Designing a minibinder against Rhizobium phosphoenolpyruvate mutase

The target is phosphoenolpyruvate mutase from Rhizobium.

Target sequence: MAHGLRNLMDTNRLVRVLEAHTPLCGLIAQAAEFKSATVTRKFDAVWSSSLSDSAIRGKPDIEVVDHSSRLLSLHELMDVCSLPVIYDCDTGGNHLQLRSTVRSLERAGVSATIVEDKGGLKQNSLKGNMPGQLQLPIEDFCAKLQSAKTWQRNSDFMVIARIESLVLGNGMQDALTRARAYLRAGADGVMIHSHHQDPQEVLEFSKEFRRSGEKAPLVAVPTTYNAVNEETLFQAGVNVIIYANHLLRSSHKAMKQAASSILQYGRAAECEELCTPVGDILRCFDT

Starting minibinder sequence: MLTTEEQIEQVQDRLHTLIKRYVAAKKAGDPAYRELKRQIDAGFGELRRLEEELLREEARRAAS

Computed backbone of the complex, before any changes:
Amino acid sequence: MAHGLRNLMDTNRLVRVLEAHTPLCGLIAQAAEFKSATVTRKFDAVWSSSLSDSAIRGKPDIEVVDHSSRLLSLHELMDVCSLPVIYDCDTGGNHLQLRSTVRSLERAGVSATIVEDKGGLKQNSLKGNMPGQLQLPIEDFCAKLQSAKTWQRNSDFMVIARIESLVLGNGMQDALTRARAYLRAGADGVMIHSHHQDPQEVLEFSKEFRRSGEKAPLVAVPTTYNAVNEETLFQAGVNVIIYANHLLRSSHKAMKQAASSILQYGRAAECEELCTPVGDILRCFDT
Amino acid sequence: MLTTEEQIEQVQDRLHTLIKRYVAAKKAGDPAYRELKRQIDAGFGELRRLEEELLREEARRAAS
Repeated sequence: MAHGLRNLMDTNRLVRVLEAHTPLCGLIAQAAEFKSATVTRKFDAVWSSSLSDSAIRGKPDIEVVDHSSRLLSLHELMDVCSLPVIYDCDTGGNHLQLRSTVRSLERAGVSATIVEDKGGLKQNSLKGNMPGQLQLPIEDFCAKLQSAKTWQRNSDFMVIARIESLVLGNGMQDALTRARAYLRAGADGVMIHSHHQDPQEVLEFSKEFRRSGEKAPLVAVPTTYNAVNEETLFQAGVNVIIYANHLLRSSHKAMKQAASSILQYGRAAECEELCTPVGDILRCFDT
Repeated sequence: MLTTEEQIEQVQDRLHTLIKRYVAAKKAGDPAYRELKRQIDAGFGELRRLEEELLREEARRAAS
């Protein structure tokens, strides 16, 4: 059997990743299964989401949750969840901050991080004398990737480059050029991101990426283009799919419904249908 | 005689140890986890300071 996330991503099969922002989410992701006469489907890994880490602390998703808080939460998740973890690193900061983060994640036993090629930092502005453009120059992001890869000590740990070209409107050719450059610089895979409901630009990127002969992992996050199924994405060349925030958003909706029901009826009877029975909760964590 | 990079590595090693102790203490209900959390936060603060120092050192070399 393949060991670790790197081996899973090297096989010719789809890798399914579910967001998990608490130890409970990790247990749910690990236990979840769909089984029919013809298929058995499970999640292969969990996603440590920057959005979810901020939201559960009542904070906006603007990189304000400190790294120590996220790292401690991650250790608590990993104490109960044996699935490989992929960490949402956002921009990773400057090259020294990313390097330190990679060492911390590697030591924690995290399997991969995804870092986006945006420049929200003065470092990018100082190097490029570049007003207004948020995407890092290709050479600068390549150097950042090289720095992180040189500093890591565990060859199984993966750094995946999230390409923001489509989101920023810099075009398909820019995305493809960056993908090849980042892989040459040492990235272990790439992620193509889109905010469109129409999956076409993701499918086009994926097909062209594979047509050029590239075999590295290709990650997609179909939050907005959610009508396209896994088979279509896989046939286009995507082999890793991250469901990045559905546990957060579904739990938020359910909690609001329960709170509203209690206030509406002045009692808990009506919201009971929204709840796991107490006995079932207690049995999950037997002493 | 430690370079800034060596100091960063020492802080990283210490943070790794502190985090393991914190997780174990919290799991055991040992209130020491609160002091360990404070030390972890201070260690990340020190790490950020050293990273800033290293960035300044790099800038000085590039200016020469």

All structures and all shifts in binding described here come from computation, and none has been checked by measurement.

Candidate 1. Changing Lys26→Tyr in the binder's first helix gives a much poorer predicted binder than the starting design. Lys26 forms a salt bridge with the target's Glu76, whereas the tyrosine version cannot be placed on the target with confidence. Losing the positive charge opposite Glu76 is a plausible cause, although the new ring may also fit badly. The starting design remains the template, the best design so far and the one on which the next candidate is built.

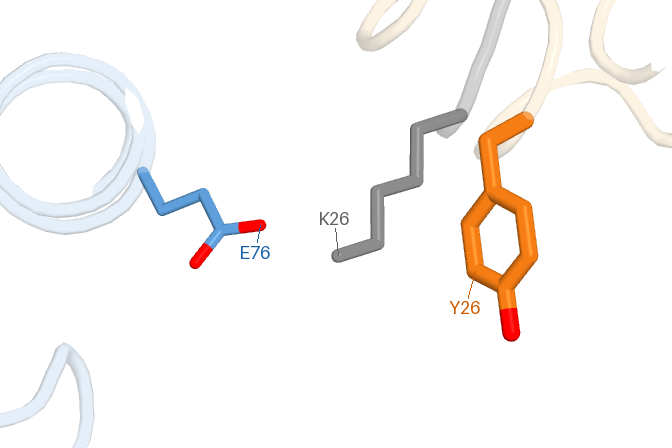
Lys26→Tyr beside the target's Glu76, with the old side chain in gray, the new one in orange and the target in blue. Dashes in these pictures mark polar contacts in a single prediction; the text counts only contacts that most of the models share.

Candidate 2. With Glu5→Trp and His16→Asn, both in the first helix, the design is a much better predicted binder. Position 5 trades a salt bridge to the target's Arg99 for a broad ring lying against Leu96, Arg99 and Ser100. His16 simply rests on the target's Arg107; Asn16 keeps that contact and adds hydrogen bonds to the Arg107 backbone and to His75. Both the added buried surface and the new polar pairing could help, and their shares cannot be separated. The two changes enter the template.

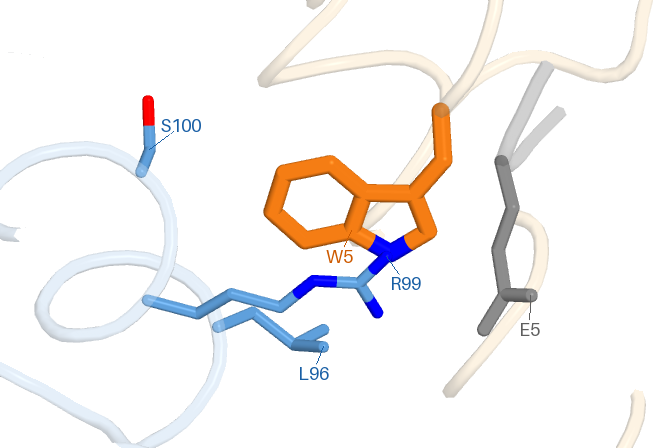
Glu5→Trp with the target's Leu96, Arg99 and Ser100.

Candidate 3. Leu47→Gln, in the second helix, makes a better predicted binder. The leucine has no lasting contact with the target, while the glutamine amide hydrogen-bonds to the target's Ser100. The first helix also gains contacts: the binder's Trp5 reaches the target's Arg103 and Trp151, and its Gln12 meets Arg103. The benefit may come from the new bond, from this closer seating, or from both. Gln47 is carried forward.

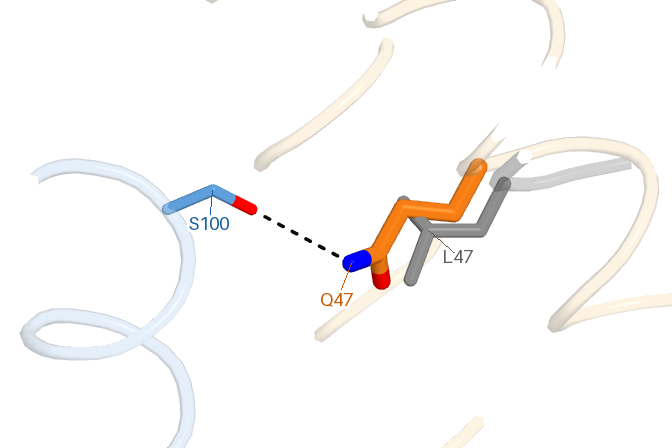
Leu47→Gln near the target's Ser100.

Candidate 4. Three first-helix changes, Trp5→Glu, Glu9→Asp and Ile19→Met, yield a far poorer predicted binder. Glu5 restores the salt bridge to the target's Arg99 and still touches Trp151, but gives up the ring's contacts with Ser100 and Arg103. Asp9 keeps the glutamate's salt bridges to the target's Arg103, Arg107 and Arg153, and Met19 meets the target's Leu71, Leu72 and His75 just as isoleucine does. Removing the tryptophan is the most visible difference and would fit candidate 2, but it is not tested alone. The template stands.

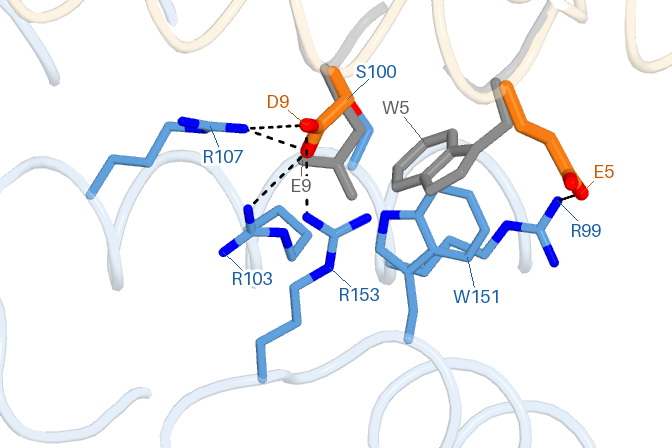
Glu9→Asp and Trp5→Glu among the target's Arg99, Ser100, Arg103, Arg107, Trp151 and Arg153.

Candidate 5. Pairing Glu9→Asp in the first helix with Glu51→Leu in the second produces a poorer predicted binder. Asp9 again holds the same arginine partners. Leu51 cannot make the glutamate's hydrogen bond to the target's Ser100, and here it only grazes Leu96 and Ser100. The binder's Gln47 also loses its bond to Ser100, and its Trp5 and Gln12 lose touch with Arg103. The shorter acid may seat the helix differently, or the lost bonds may go uncompensated. Neither change is kept.

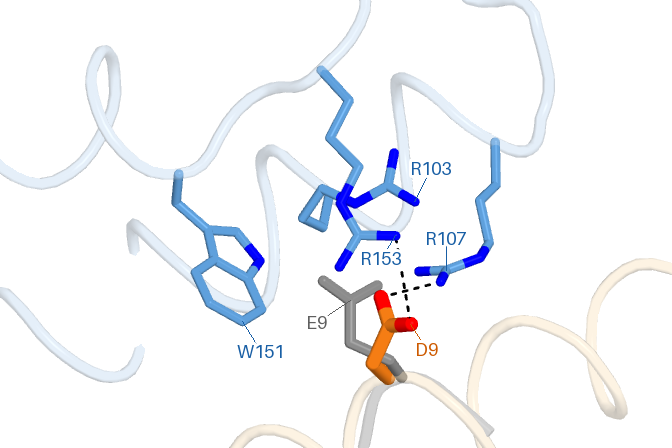
Glu9→Asp with the target's Arg103, Arg107, Trp151 and Arg153.

Candidate 6. The single first-helix change Asp13→Tyr leaves a much poorer predicted binder. Tyrosine still lies against the target's Arg107, but the aspartate's salt bridge is gone, and the binder's Trp5 comes away from Arg103 and Trp151. This suggests that Arg107 needs a negative partner here and that a ring is no substitute. Asp13 stays.

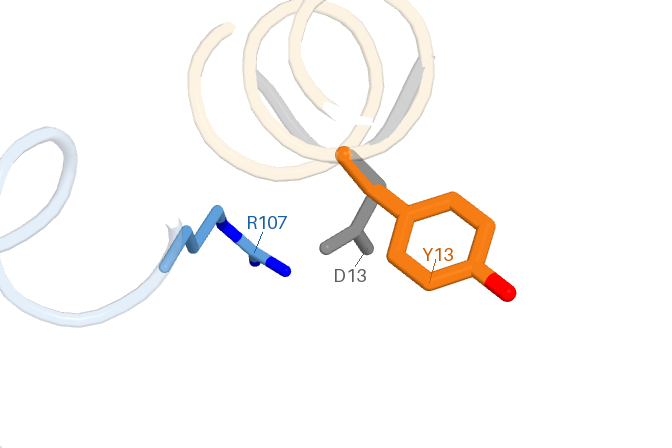
Asp13→Tyr beside the target's Arg107.

Candidate 7. Lys20→Trp, also in the first helix, is about as good a predicted binder as the template. Lysine touches the target's His75, and tryptophan extends this to Met78 and Asp79. The wider contact brings no clear gain, for reasons the contacts do not reveal. The template keeps Lys20.

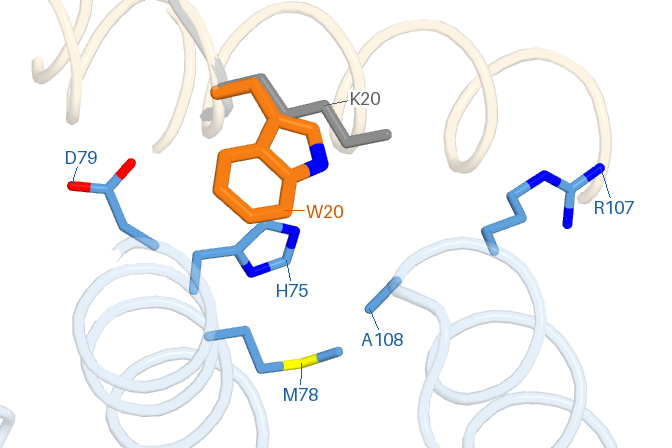
Lys20→Trp with the target's His75, Met78, Asp79, Arg107 and Ala108.

Candidate 8. Val23→Trp in the first helix and Phe44→Glu in the second make a far poorer predicted binder. Valine sits against the target's His75 and Asp79; tryptophan instead meets Leu72 and Glu76 and hydrogen-bonds to the Leu72 backbone. The binder's Lys26 meanwhile loses its salt bridge to Glu76. Phe44 covers the target's Ser68 and Leu71, but glutamate reaches only Ser68. Crowding near Glu76 and the loss of nonpolar cover for Leu71 are both plausible costs. The template is unchanged.

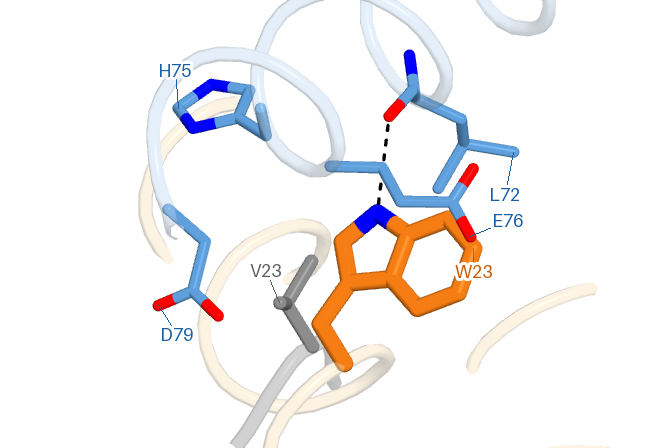
Val23→Trp with the target's Leu72, His75, Glu76 and Asp79.

Candidate 9. A much poorer predicted binder results from Gln12→Phe in the first helix. The glutamine hydrogen-bonds to the target's Ser100 and Arg107 and to the backbone of Ser100 and Ser104. Phenylalanine lies against Ser100, Arg103, Ser104 and Arg107 but makes none of those bonds, and the bond from the binder's Gln47 to Ser100 disappears too. Filling this polar site is apparently not enough without donors and acceptors to match it. Gln12 is retained.

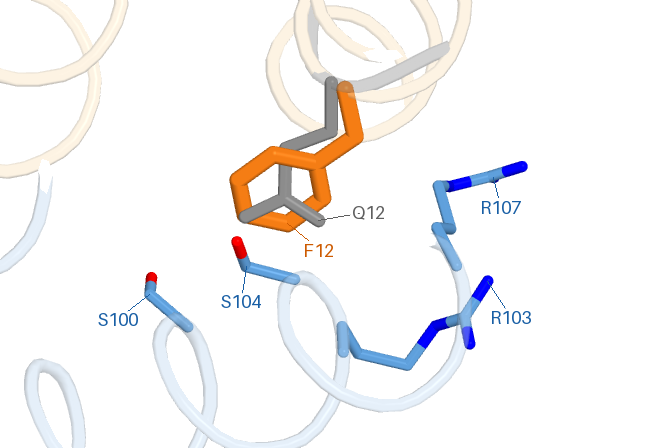
Gln12→Phe among the target's Ser100, Arg103, Ser104 and Arg107.

Candidate 10. Two second-helix changes, Phe44→Tyr and Glu58→Gln, give a far poorer predicted binder. Tyr44 touches the target's Ser68 but no longer Leu71, which also loses contact with the binder's Ile19. Glu58 hydrogen-bonds to the target's His95 and leans on Leu96, while Gln58 only brushes them. An added hydroxyl and a removed charge are small chemical steps, yet each may loosen its own end of the helix's contact surface. Both are dropped.

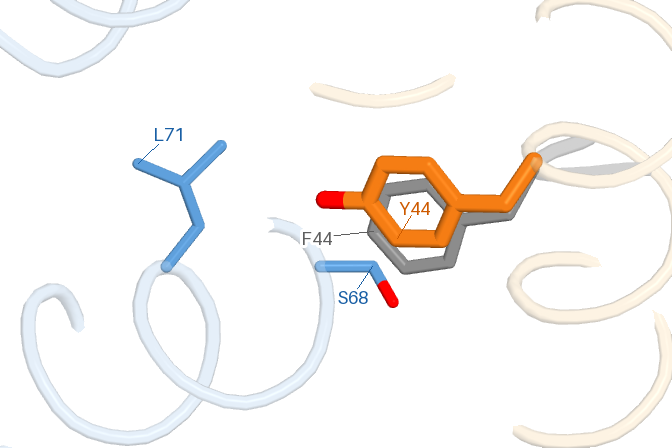
Phe44→Tyr beside the target's Ser68 and Leu71.

Candidate 11. Combining Lys20→Trp in the first helix with Glu51→Leu and Leu55→Ile in the second gives a better predicted binder. Trp20 again spreads from the target's His75 to Met78 and Asp79. Leu51 now nestles against the target's Leu96, Gln97 and Ser100, and Ile55 keeps the leucine's contact with Leu96. The hydrogen bonds from binder positions 47 and 51 to Ser100 are both lost, so they appear dispensable in this setting. Since Trp20 alone makes little difference and Leu51 sits loosely in candidate 5, the gain may depend on the combination, perhaps through a closer nonpolar fit around Leu96. All three changes join the template.

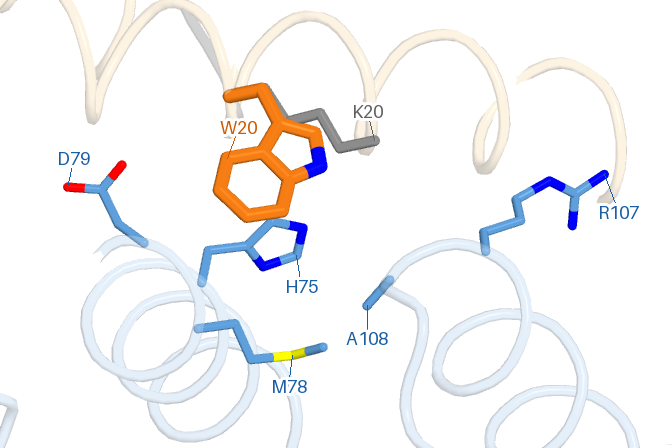
Lys20→Trp shown with the target's His75, Met78, Asp79, Arg107 and Ala108.

Candidate 12. With Ile19→Leu and Val23→Tyr in the first helix and Phe44→Ile in the second, the design is a much poorer predicted binder. The original residues together cover the target's Ser68, Leu71, Leu72, His75 and Asp79, and their replacements yield no reliable binding position. All three new side chains are largely nonpolar, which hints that shape matters on this patch, though no single change can be blamed. The template carries on unaltered.

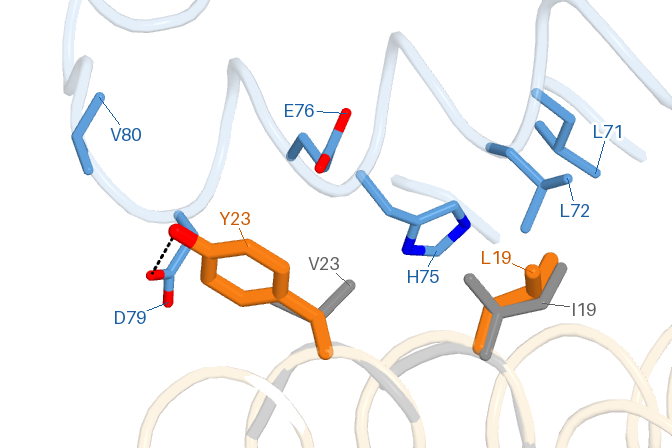
Val23→Tyr and Ile19→Leu with the target's Leu71, Leu72, His75, Glu76, Asp79 and Val80.

Candidate 13. Gln12→Tyr makes a far poorer predicted binder. Tyrosine keeps a hydrogen bond to the target's Ser100 and touches Ser104 and Arg107, and the binder's Gln47 regains its bond to Ser100. However, the glutamine's bonds to the target backbone and to Arg107 are lost. As with phenylalanine, a rigid ring seems unable to reproduce the amide's network, even with a hydroxyl attached. Gln12 stays.

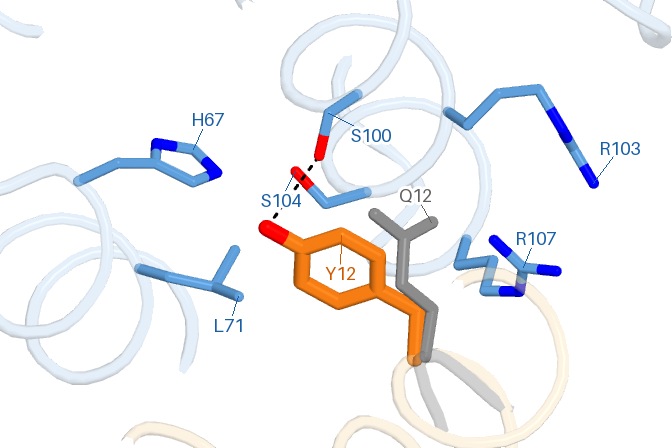
Gln12→Tyr with the target's His67, Leu71, Ser100, Arg103, Ser104 and Arg107.

Candidate 14. Lys27→His in the first helix, together with Lys37→Ser and Leu54→Phe in the second, yields a much poorer predicted binder. The template's Lys27 forms a salt bridge with the target's Asp79, its Lys37 skims Leu72, and its Leu54 rests on Leu96. None of the replacements holds a lasting contact. The binder shifts on the target, and its Trp5, Tyr22 and Leu51 lose Trp151, Leu72 and Leu96 respectively. The missing charge pair or the bulkier ring could drive this movement. None of the changes is kept.

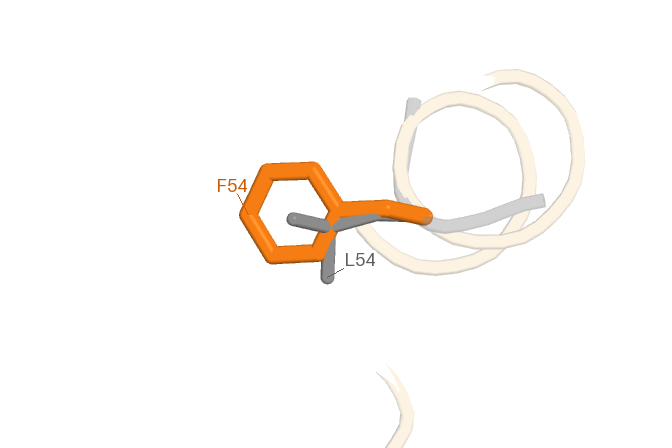
Leu54→Phe, with the old binder laid onto the new pose and no target residue close enough to be drawn.

Candidate 15. Glu9→Lys in the first helix, with Phe44→Tyr and Gln47→Trp in the second, gives a far poorer predicted binder. In the template, Glu9 forms salt bridges with the target's Arg103 and Arg107, Phe44 covers Ser68 and Leu71, and Gln47 lightly touches Ser100. The altered design has no dependable modelled placement. Repulsion between Lys9 and the arginines is a reasonable suspect, but the two aromatic changes may contribute. The template holds.

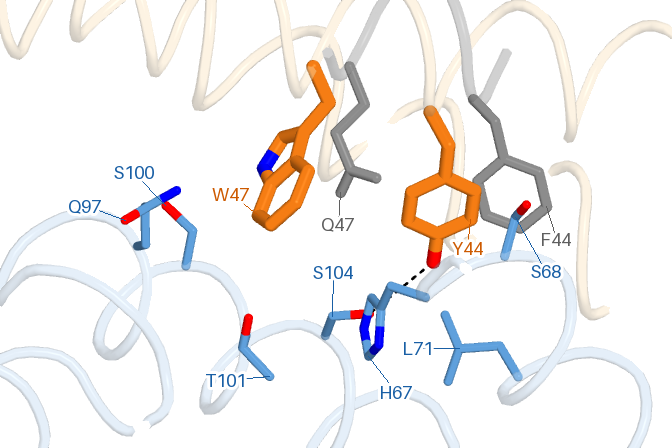
Phe44→Tyr and Gln47→Trp with the target's His67, Ser68, Leu71, Gln97, Ser100, Thr101 and Ser104.

Candidate 16. The first-helix change Asp13→Lys, plus Phe44→Tyr and Gln47→Leu in the second helix, also leaves a much poorer predicted binder. Lys13 lies against the target's Arg107, putting like charges where there was a salt bridge. Tyr44 again keeps the target's Ser68 and loses Leu71, while Leu47 is as marginal near Ser100 as the glutamine it replaces. The result agrees with candidate 6 in pointing to an acid at position 13, although the changes are not separated. The template is retained.

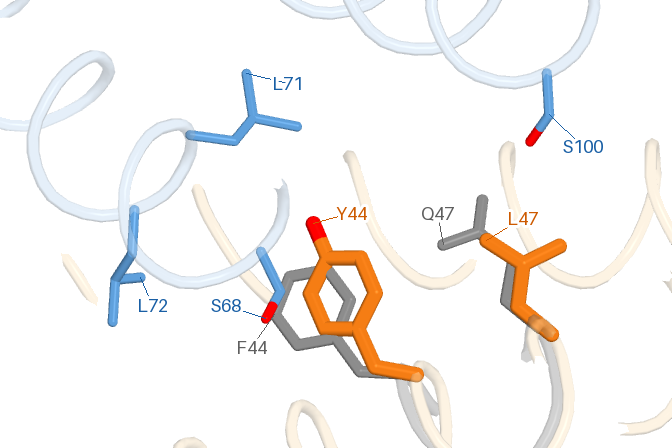
Phe44→Tyr and Gln47→Leu with the target's Ser68, Leu71, Leu72 and Ser100.

Candidate 17. Leu54→Lys in the second helix is a poorer predicted binder. Lysine still touches the target's Leu96, but the binder's Trp5 loses its contacts with Arg103 and Trp151. A flexible, charged chain probably suits Leu96 less well than a compact nonpolar one, a reading that also fits the lost contact of Phe54 in candidate 14. Leu54 stays.

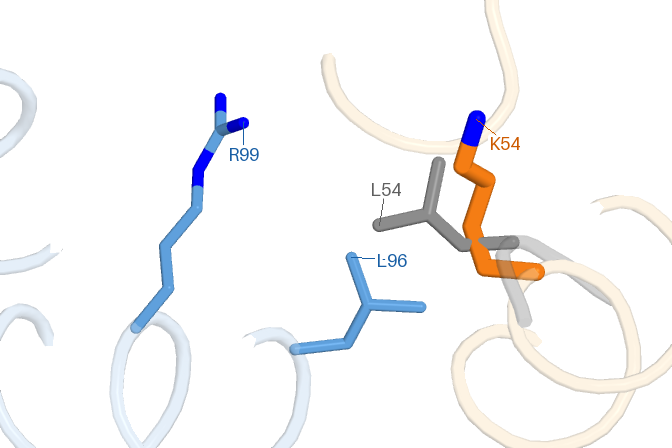
Leu54→Lys with the target's Leu96 and Arg99.

The best design overall is candidate 11, a much better predicted binder than the starting design, with a confidently modelled interface. It carries Glu5→Trp, His16→Asn, Lys20→Trp, Leu47→Gln, Glu51→Leu and Leu55→Ile.

Final minibinder sequence: MLTTWEQIEQVQDRLNTLIWRYVAAKKAGDPAYRELKRQIDAGFGEQRRLLEELIREEARRAAS

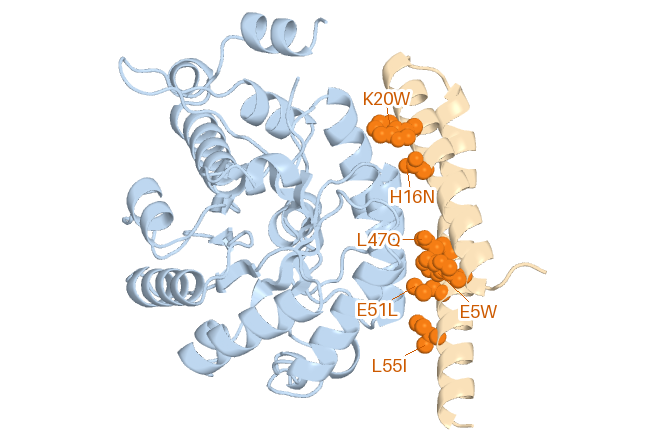
The whole final complex, with the target in pale blue, the binder in pale orange and the side chains that differ from the start as orange spheres.

Against this target, the predictions favor a first helix that matches the charges along its path. Acidic binder residues, Glu9 and Asp13, face the target's Arg103 and Arg107, while basic ones, Lys26 and Lys27, face Glu76 and Asp79. The amides of Gln12 and Asn16 supply hydrogen bonds between these groups, reaching the target's Ser100, Ser104, Arg107 and His75. Single changes give the firmest support for Gln12, Asp13 and Lys26.

The predictions also favor nonpolar side chains of the right shape. The binder's Trp5 spans the target's Arg99, Ser100, Arg103 and Trp151, and its Ile19, Val23 and Phe44 cover the stretch around Leu71, Leu72 and His75. Binder residues Leu51, Leu54 and Ile55 gather around the target's Leu96, with Glu58 bonding to His95. Most of these preferences rest on combined changes and are less certain. Tryptophan is tolerated at binder position 20, and glutamine at 47 helps when introduced, though its hydrogen bond does not persist.

The computed results argue against aromatic rings at binder positions 12, 13 and 26 and against lysine at 54. More tentatively, they disfavor positive charge at 9 and 13, bulky rings at 23, and replacing Phe44, even with tyrosine.